The target was a TfoX N-terminal domain-containing protein from a Gemmatimonadota bacterium.

Target sequence: MGFLCLRVEEQFFATCDHRTGELMVKLPRERVQELIDGGSAHPFAPSGQVFREWALVPERDEQRWAGLMAEARSFMEGT

Starting antibody Fv, each chain numbered sequentially: VH: EVQLVESGGGLVQPGGSLRLSCAASGFTLSKFFLSWVRQAPGKGLEWVSVIDDEEDIAYADSVKGRFTISRHNSKNTLYLQMNSLRAEDTAVYYCARLQFDGAVWGQGTTVTVSS VL: DIVMTQSPSFLSASVGDRVTITCRASQGVSSLFLAWYQQKPGKAPKLLIYAADNLESGVPSRFSGSGSGTEFTLTISSLQPEDFATYYCQQYSFTPPITFGQGTKLEIK

Structure prediction before any mutation:
């Protein structure tokens, strides 16, 4: 199986598919904006409405993904 | 046990309004993506609206400007305010918690828009 | 917007048959965000397959999913009488956030 779904108390905060190289991760809105402005993530903007605490990271990078997932876990556990 | 229970459906005239409720139990509703999905008689499933924990909201084009999704956190309840109803809004309306690796659906509540 | 098109729209088959239903997306969809549902008359949809090929707990092993990109399939390896239902594929990643295929009604001969 080539994907993961990570949760804190049933609320997922990250999901990735190792087969396609995509990561979706929940982060503070300012951090999401930093990643988008820096060119390393895309906004999650269904129907044109931006969901401010979600980032789409299209390029596989295991170290970057691990770091982002750790940030997301910390955010979920008690910002 | 995780459950969603819809209510508030009924018969309403075109141009009328109706408010649907979806009571959640077994989880904190305000921490998840929550959706309304509808199904017209004999037709397929049509997504209507979604709200996340930050209250970022999206609507299907067919309902924008007429429907409003909201929630009441202390009641653990999701709402759909439907205004300017049309015959094509006639459907069973489902409340759903749709996640990448799981789904919870309510039983549905029926809205009939007819003169 | 992503359009999900199922084929066939209607299928009649016998108990014991192998049945394949196809879902095609108008543009690429991550298999992470692709699900299959079964719906029986008068009931809410039931999740069968998530992330394109993962079987939901409690779903019989005769159901399986496959595919990636723009084409996904649901297979029932040996059709049973209780499999009479309508089947939907669903994506929920991007634009719009949730899209269902138009459905495939499966009738047992």
């Amino acid at each position: 199986m080539g994907f993961l779904c990570l949760r804190v108390e049933e609320q997922f905060f990250a999901t990735c598919d190792h087969r396609t190289g995509e990561l979706m991760v929940k982060l503070p809105r300012e951090r999401v904006q930093e990643l988008i402005d820096g060119g390393s993530a895309h906004p999650f903007a269904p129907s044109g409405q931006v969901f401010r605490e979600w980032a789409l990271v299209p390029e596989r990078d295991e170290q970057r993904w691990a770091g982002l997932m750790a940030e997301a876990r910390s955010f979920m556990e008690g910002t | 046990e995780v459950q969603l229970v819809e209510s508030g459906g009924g018969l309403v005239q075109p141009g009328g309004s109706l408010r649907l409720s979806c009571a959640a139990s077994g989880f904190t509703l305000s921490k998840f993506f929550l959706s309304w999905v509808r199904q017209a008689p004999g037709k397929g499933l049509e997504w209507v609206s979604v709200i996340d924990d930050e209250e970022d909201i999206a609507y299907a084009d067919s309902v924008k400007g007429r429907f409003t999704i909201s929630r009441h956190n202390s009641k653990n309840t999701l709402y759909l305010q439907m205004n300017s109803l049309r015959a094509e809004d006639t459907a069973v309306y489902y409340c759903a918690r749709l996640q990448f690796d799981g789904a919870v659906w309510g039983q549905g509540t029926t809205v009939t828009v007819s003169s | 917007d992503i359009v999900m098109t199922q084929s066939p729209s209607f299928l009649s088959a016998s108990v014991g048959d192998r049945v394949t239903i196809t879902c095609r997306a108008s543009q690429g969809v991550s298999s992470l965000f692709l699900a299959w549902y079964q719906q029986k008359p008068g009931k809410a949809p039931k999740l069968l397959i998530y992330a394109a090929d993962n079987l939901e707990s409690g779903v019989p092993s005769r159901f399986s999913g496959s595919g990636s990109g723009t084409e996904f399939t649901l297979t029932i390896s040996s059709l049973q009488p209780e499999d009479f239902a309508t089947y939907y594929c669903q994506q929920y990643s991007f634009t719009p956030p949730i899209t269902f295929g138009q459905g495939t009604k499966l009738e047992i001969k």

However plausible they seem, all structures and binding effects here were computed, not measured.

The first variant carried light-chain p.Leu32Tyr + p.Tyr50Phe. Leu32 had rested against target Phe3 and Cys16, and Tyr50 against Phe3. The pair was predicted to impair binding severely. No reliable pose emerged, so crowding by the new ring at position 32 was only a possibility.

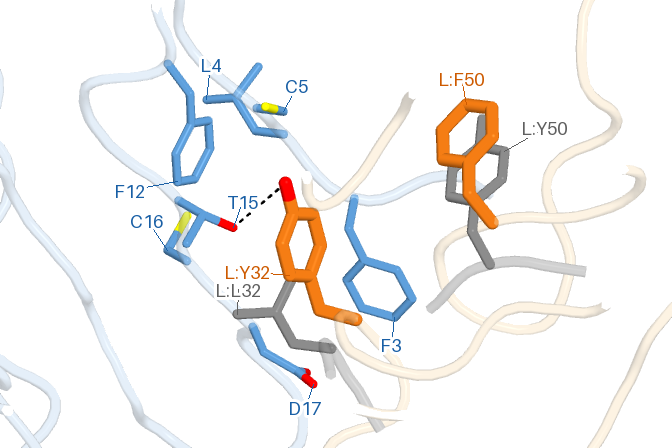
Light-chain p.Leu32Tyr + p.Tyr50Phe near target Phe3 and Cys16, with old side chains gray, new ones orange and target residues blue. Only one of the repeated predictions is pictured each time, with dashes for its possible hydrogen bonds; only those that persist from model to model count as bonds in the text.

In light-chain p.Phe94Ser + p.Ile98Trp, the outgoing phenylalanine had contacted target Phe44 and Leu56, while the isoleucine had no consistent partner. The modelled interface improved, and this variant became the parent. Ser94 still met Phe44, Trp98 made no steady contact, and heavy-chain Val50 reached target Phe51. These contacts did not readily explain the gain.

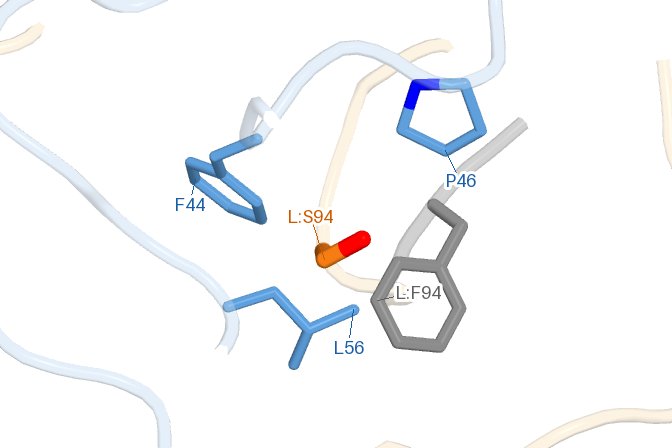
Light-chain p.Phe94Ser with target Phe44, Pro46 and Leu56.

Heavy-chain p.Glu54Ala + light-chain p.Thr95Asn came next. Glu54 had formed a salt bridge with target Arg29 and a backbone hydrogen bond to Arg52, but lay against the like-charged Glu53. Thr95 had only grazed target residues 45–47. The mutations were predicted to improve binding, and both were kept. Ala54 stayed against Glu53, and Asn95 made backbone hydrogen bonds with target Ser47 and Gly48. Relief of charge repulsion and better backbone pairing may each have helped.

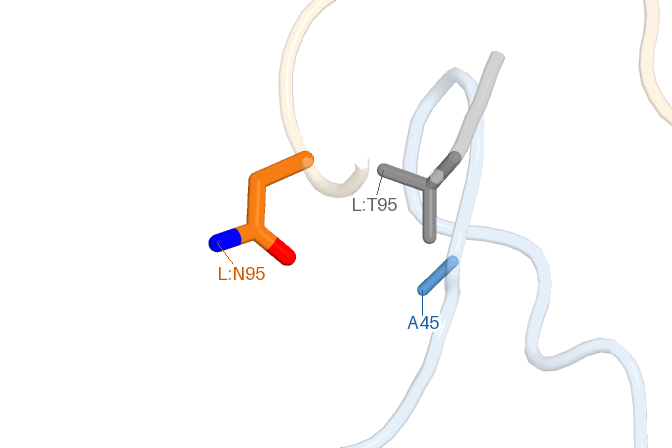
Light-chain p.Thr95Asn near target Ala45, with the old binder laid onto the new pose.

Heavy-chain p.Asp52Asn + p.Asp101Tyr replaced two aspartates, the first touching target Phe51, the second touching Phe3 and Cys5 and pairing with Arg7. The modelled interface deteriorated sharply, leaving no trustworthy pose. Tyrosine could not supply the salt bridge to Arg7, a plausible cost, though not one separable from the Asp52 mutation.

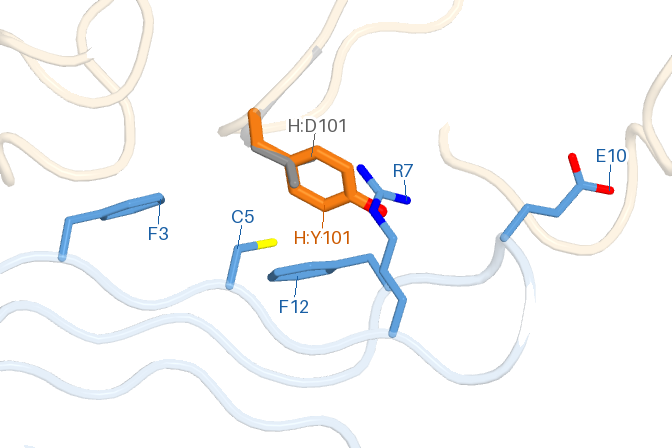
Heavy-chain p.Asp101Tyr near target Phe3, Cys5 and Arg7, with the variant laid onto the parent's pose.

Heavy-chain p.Phe100Met + light-chain p.Asp53Lys altered a ring seated on target Phe12, Thr15 and Met24 and an aspartate paired with target Arg19. Together they were predicted to impair binding greatly, and the Fv could not be placed with confidence. Methionine may have filled the ring's site poorly, and lysine may have repelled Arg19.

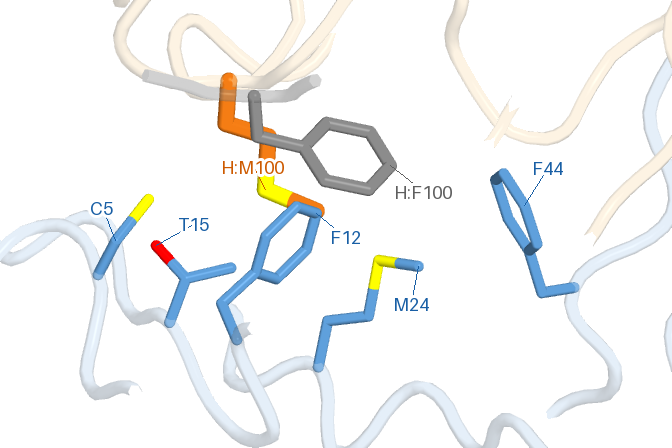
Heavy-chain p.Phe100Met with target Phe12, Thr15 and Met24.

Heavy-chain p.Phe100Tyr + light-chain p.Ser93Leu revisited that ring and changed a serine that barely reached target Pro46. The modelled interface deteriorated badly. The pose shifted, with Tyr100 moving to target Cys5 and Leu93 taking over Phe12 and Met24. The added hydroxyl may have suited this largely nonpolar site poorly, or the leucine may have competed for it.

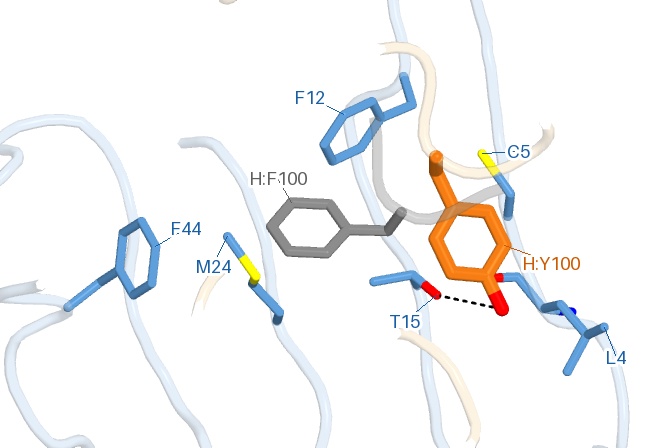
Heavy-chain p.Phe100Tyr with target Cys5, Phe12, Thr15 and Met24.

Before light-chain p.Leu32Phe + p.Trp98Phe, Leu32 contacted target Phe3, Cys16 and Glu22, and Trp98 had settled against Phe44 and Pro46. This variant was predicted to impair binding heavily. Phe32 touched more of the target, adding Thr15, Asp17 and Met24, but Phe98 lost hold, and two other binder residues left target Phe3. As with tyrosine, a ring at position 32 may have displaced its neighbours, although the lost tryptophan could also have been responsible.

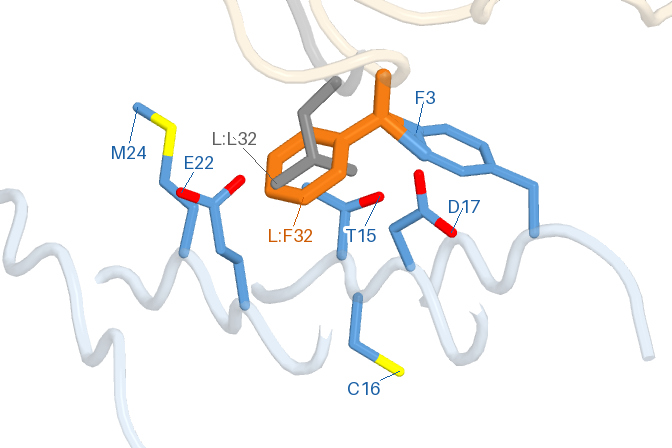
Light-chain p.Leu32Phe with target Phe3, Thr15, Cys16, Asp17 and Met24.

The next variant was heavy-chain p.Asp56Glu + light-chain p.Tyr92Glu. Asp56 had lain against target Phe51 and held Arg52 through both a salt bridge and a hydrogen bond to its backbone; Tyr92 had brushed target Phe44. The modelled interface deteriorated. Glu56 bridged to both Arg29 and Arg52 but lost the hydrogen bond, suggesting that length mattered as well as charge. Glu92 remained marginal, though its new charge might also have been costly.

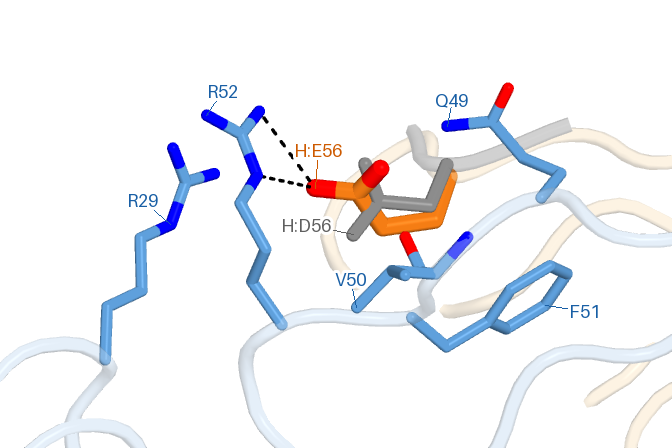
Heavy-chain p.Asp56Glu with target Arg29, Phe51 and Arg52.

Heavy-chain p.Ala58Met + light-chain p.Asn54Ser enlarged an alanine lying against target Pro46 and Phe51 and shortened an asparagine lying against Phe3. The combination was predicted to impair binding drastically. With no dependable pose the cause stayed uncertain, but methionine may have been too large for the alanine's space.

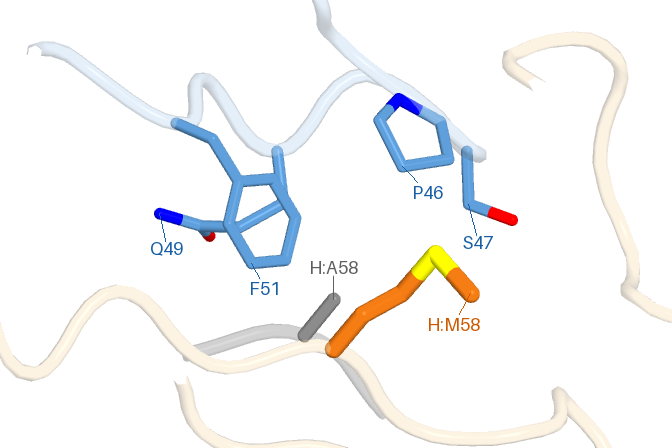
Heavy-chain p.Ala58Met with target Pro46, Ser47 and Phe51.

Heavy-chain p.Gln99Glu + light-chain p.Pro96Ser concerned two residues in faint contact, Gln99 with target Phe12 and Pro96 with target Pro46 and Ser47. Here the modelled interface improved, giving a new parent. Glu99 formed a salt bridge with target Arg7, and Ser96 took over backbone pairing with Ser47 from light-chain Asn95. Removing proline freed a backbone NH and loosened the loop, which may have helped alongside the new charge pair.

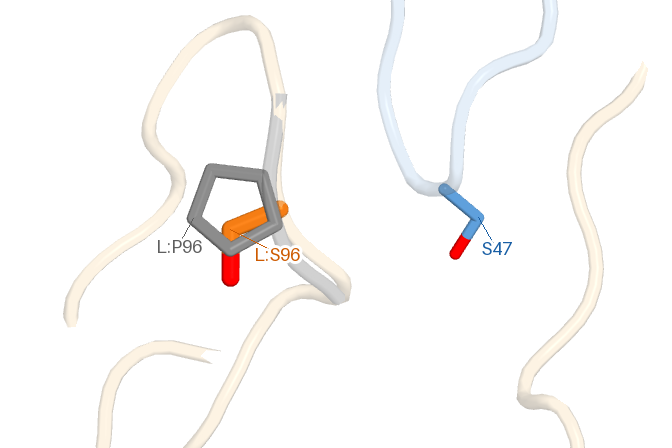
Light-chain p.Pro96Ser with target Ser47.

Heavy-chain p.Phe33Trp + p.Glu99Met exchanged a ring contacting target Phe44, Phe51 and Trp54, along with the glutamate just paired with Arg7. The variant was predicted to improve binding and was carried forward. Trp33 kept all three aromatic partners and added target Met24, while Met99 lay against Phe12 and Trp54. Heavy-chain Asp53 also gained a hydrogen bond to Trp54. Fuller coverage of this hydrophobic surface apparently outweighed the lost salt bridge, perhaps because heavy-chain Asp101 still engaged Arg7.

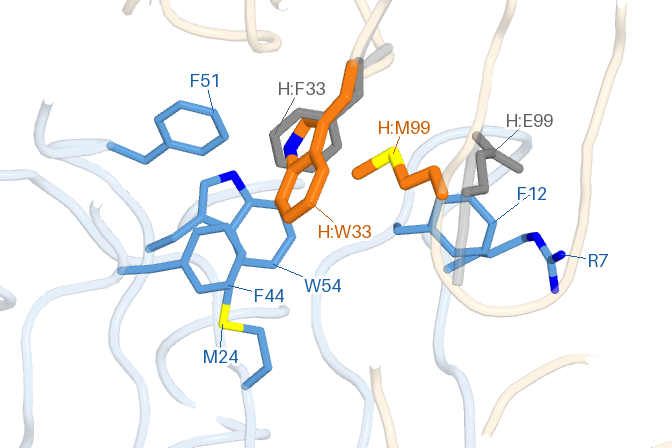
Heavy-chain p.Phe33Trp + p.Glu99Met with target Arg7, Phe12, Met24, Phe44, Phe51 and Trp54.

For heavy-chain p.Val50Pro + p.Ala54Gly, the original contacts were Val50 with target Phe51 and Ala54 with target Glu53. The modelled interface deteriorated. Pro50 retained Phe51, but Gly54 hardly reached Glu53, and heavy-chain Tyr59 lost its backbone hydrogen bond to target Ser47. The missing methyl group, or a backbone disturbed by proline and glycine, could have accounted for this.

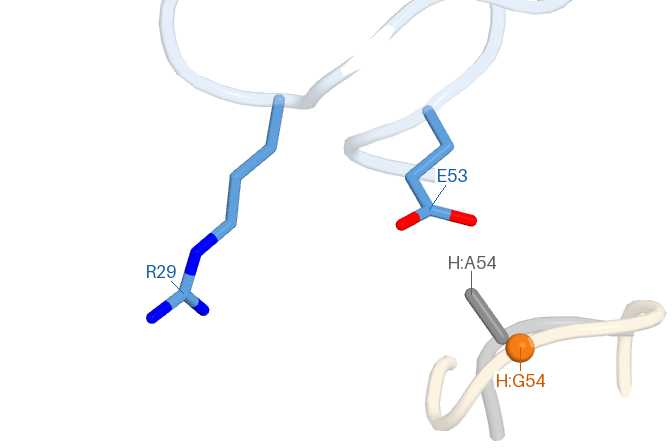
Heavy-chain p.Ala54Gly with target Arg29 and Glu53.

Light-chain p.Ser31Thr + p.Asp53Asn changed a serine skimming target Thr20 and the aspartate paired with Arg19. Predicted binding was essentially unchanged, and the parent was retained. Thr31 settled against Thr20, while Asn53 had no lasting contact. Either the salt bridge was worth little or threonine offset its loss; neutralising this position appeared more tolerable than reversing its charge.

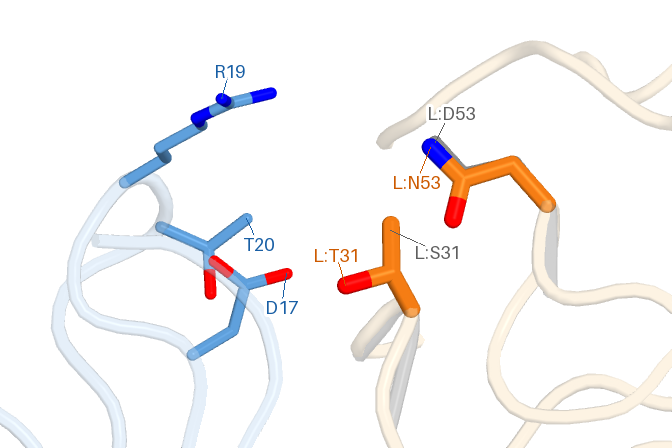
Light-chain p.Ser31Thr + p.Asp53Asn with target Asp17, Arg19 and Thr20.

Heavy-chain p.Asp56Leu + light-chain p.Asn54Lys replaced the aspartate that held target Arg52 and the asparagine beside target Phe3. The pair was predicted to impair binding. Leu56 spread across target residues 49–52 but made neither polar bond to Arg52, and Lys54 kept Phe3 while bringing positive charge near Arg19. Both were plausible liabilities, and leucine, like glutamate, had forfeited the hydrogen bond to the target backbone.

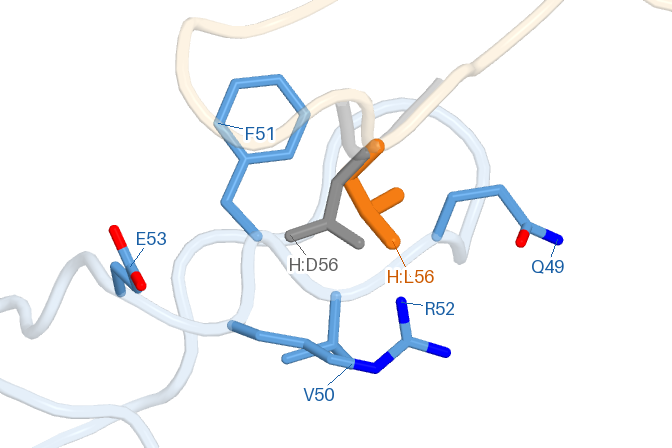
Heavy-chain p.Asp56Leu with target Gln49, Val50, Phe51 and Arg52.

In heavy-chain p.Phe100Val + light-chain p.Asn95Ala, the phenylalanine had by then been contacting target Cys5, Phe12, Thr15, Met24 and Trp54, and the asparagine's backbone had paired with target Ala45. The modelled interface deteriorated steeply. Val100 kept Phe12 and Thr15 and added Phe3, but lost the other three partners. Ala95 only grazed Ala45, although light-chain Ser94 picked up the backbone bond, making an underfilled site at position 100 the likelier cause.

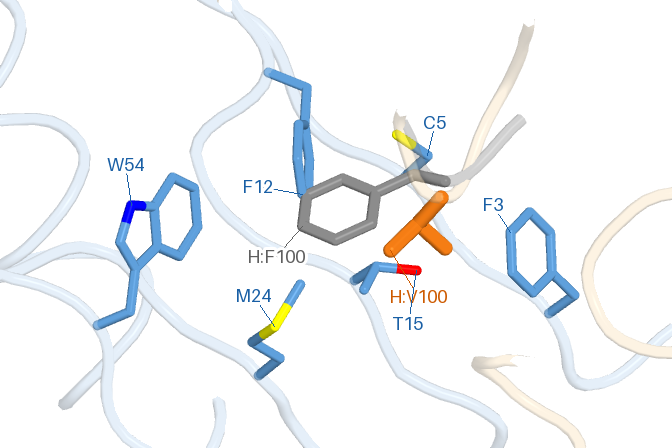
Heavy-chain p.Phe100Val with target Phe3, Phe12, Thr15, Met24 and Trp54.

The best design was the variant that introduced heavy-chain Trp33 and Met99, and its predicted binding far surpassed that of the starting Fv. Relative to the start, it carried heavy-chain p.Phe33Trp + p.Glu54Ala + p.Gln99Met and light-chain p.Phe94Ser + p.Thr95Asn + p.Pro96Ser + p.Ile98Trp.

Its sequence was: VH: EVQLVESGGGLVQPGGSLRLSCAASGFTLSKFWLSWVRQAPGKGLEWVSVIDDAEDIAYADSVKGRFTISRHNSKNTLYLQMNSLRAEDTAVYYCARLMFDGAVWGQGTTVTVSS VL: DIVMTQSPSFLSASVGDRVTITCRASQGVSSLFLAWYQQKPGKAPKLLIYAADNLESGVPSRFSGSGSGTEFTLTISSLQPEDFATYYCQQYSSNSPWTFGQGTKLEIK

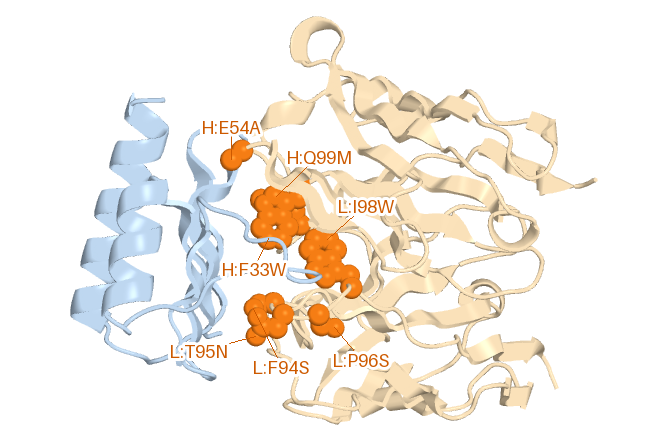
The whole final complex, with the target pale blue, the binder pale orange and side chains differing from the start as orange spheres.

Although mutations were only tested in pairs, the predictions favored a binder that covered target Phe12, Met24, Phe44, Phe51 and Trp54 with large nonpolar side chains: heavy-chain Trp33, Met99 and Phe100, and light-chain Trp98. Every variant replacing Phe100 fared much worse. Around that core, they favored short acids at heavy-chain 56 and 101, facing target Arg52 and Arg7, and alanine at heavy-chain 54, beside target Glu53. Small polar residues at light-chain 94–96 suited hydrogen bonding to the backbone of target residues 43–47, and leucine at light-chain 32 suited the patch around target Phe3 and Cys16.

The features to avoid, on these predictions, were aromatic rings at light-chain 32, bulk at heavy-chain 58, lysines near target Arg19, and proline at heavy-chain 50 combined with glycine at 54. Extra contacts did not reliably help when they came at the expense of a close fit or an established hydrogen bond.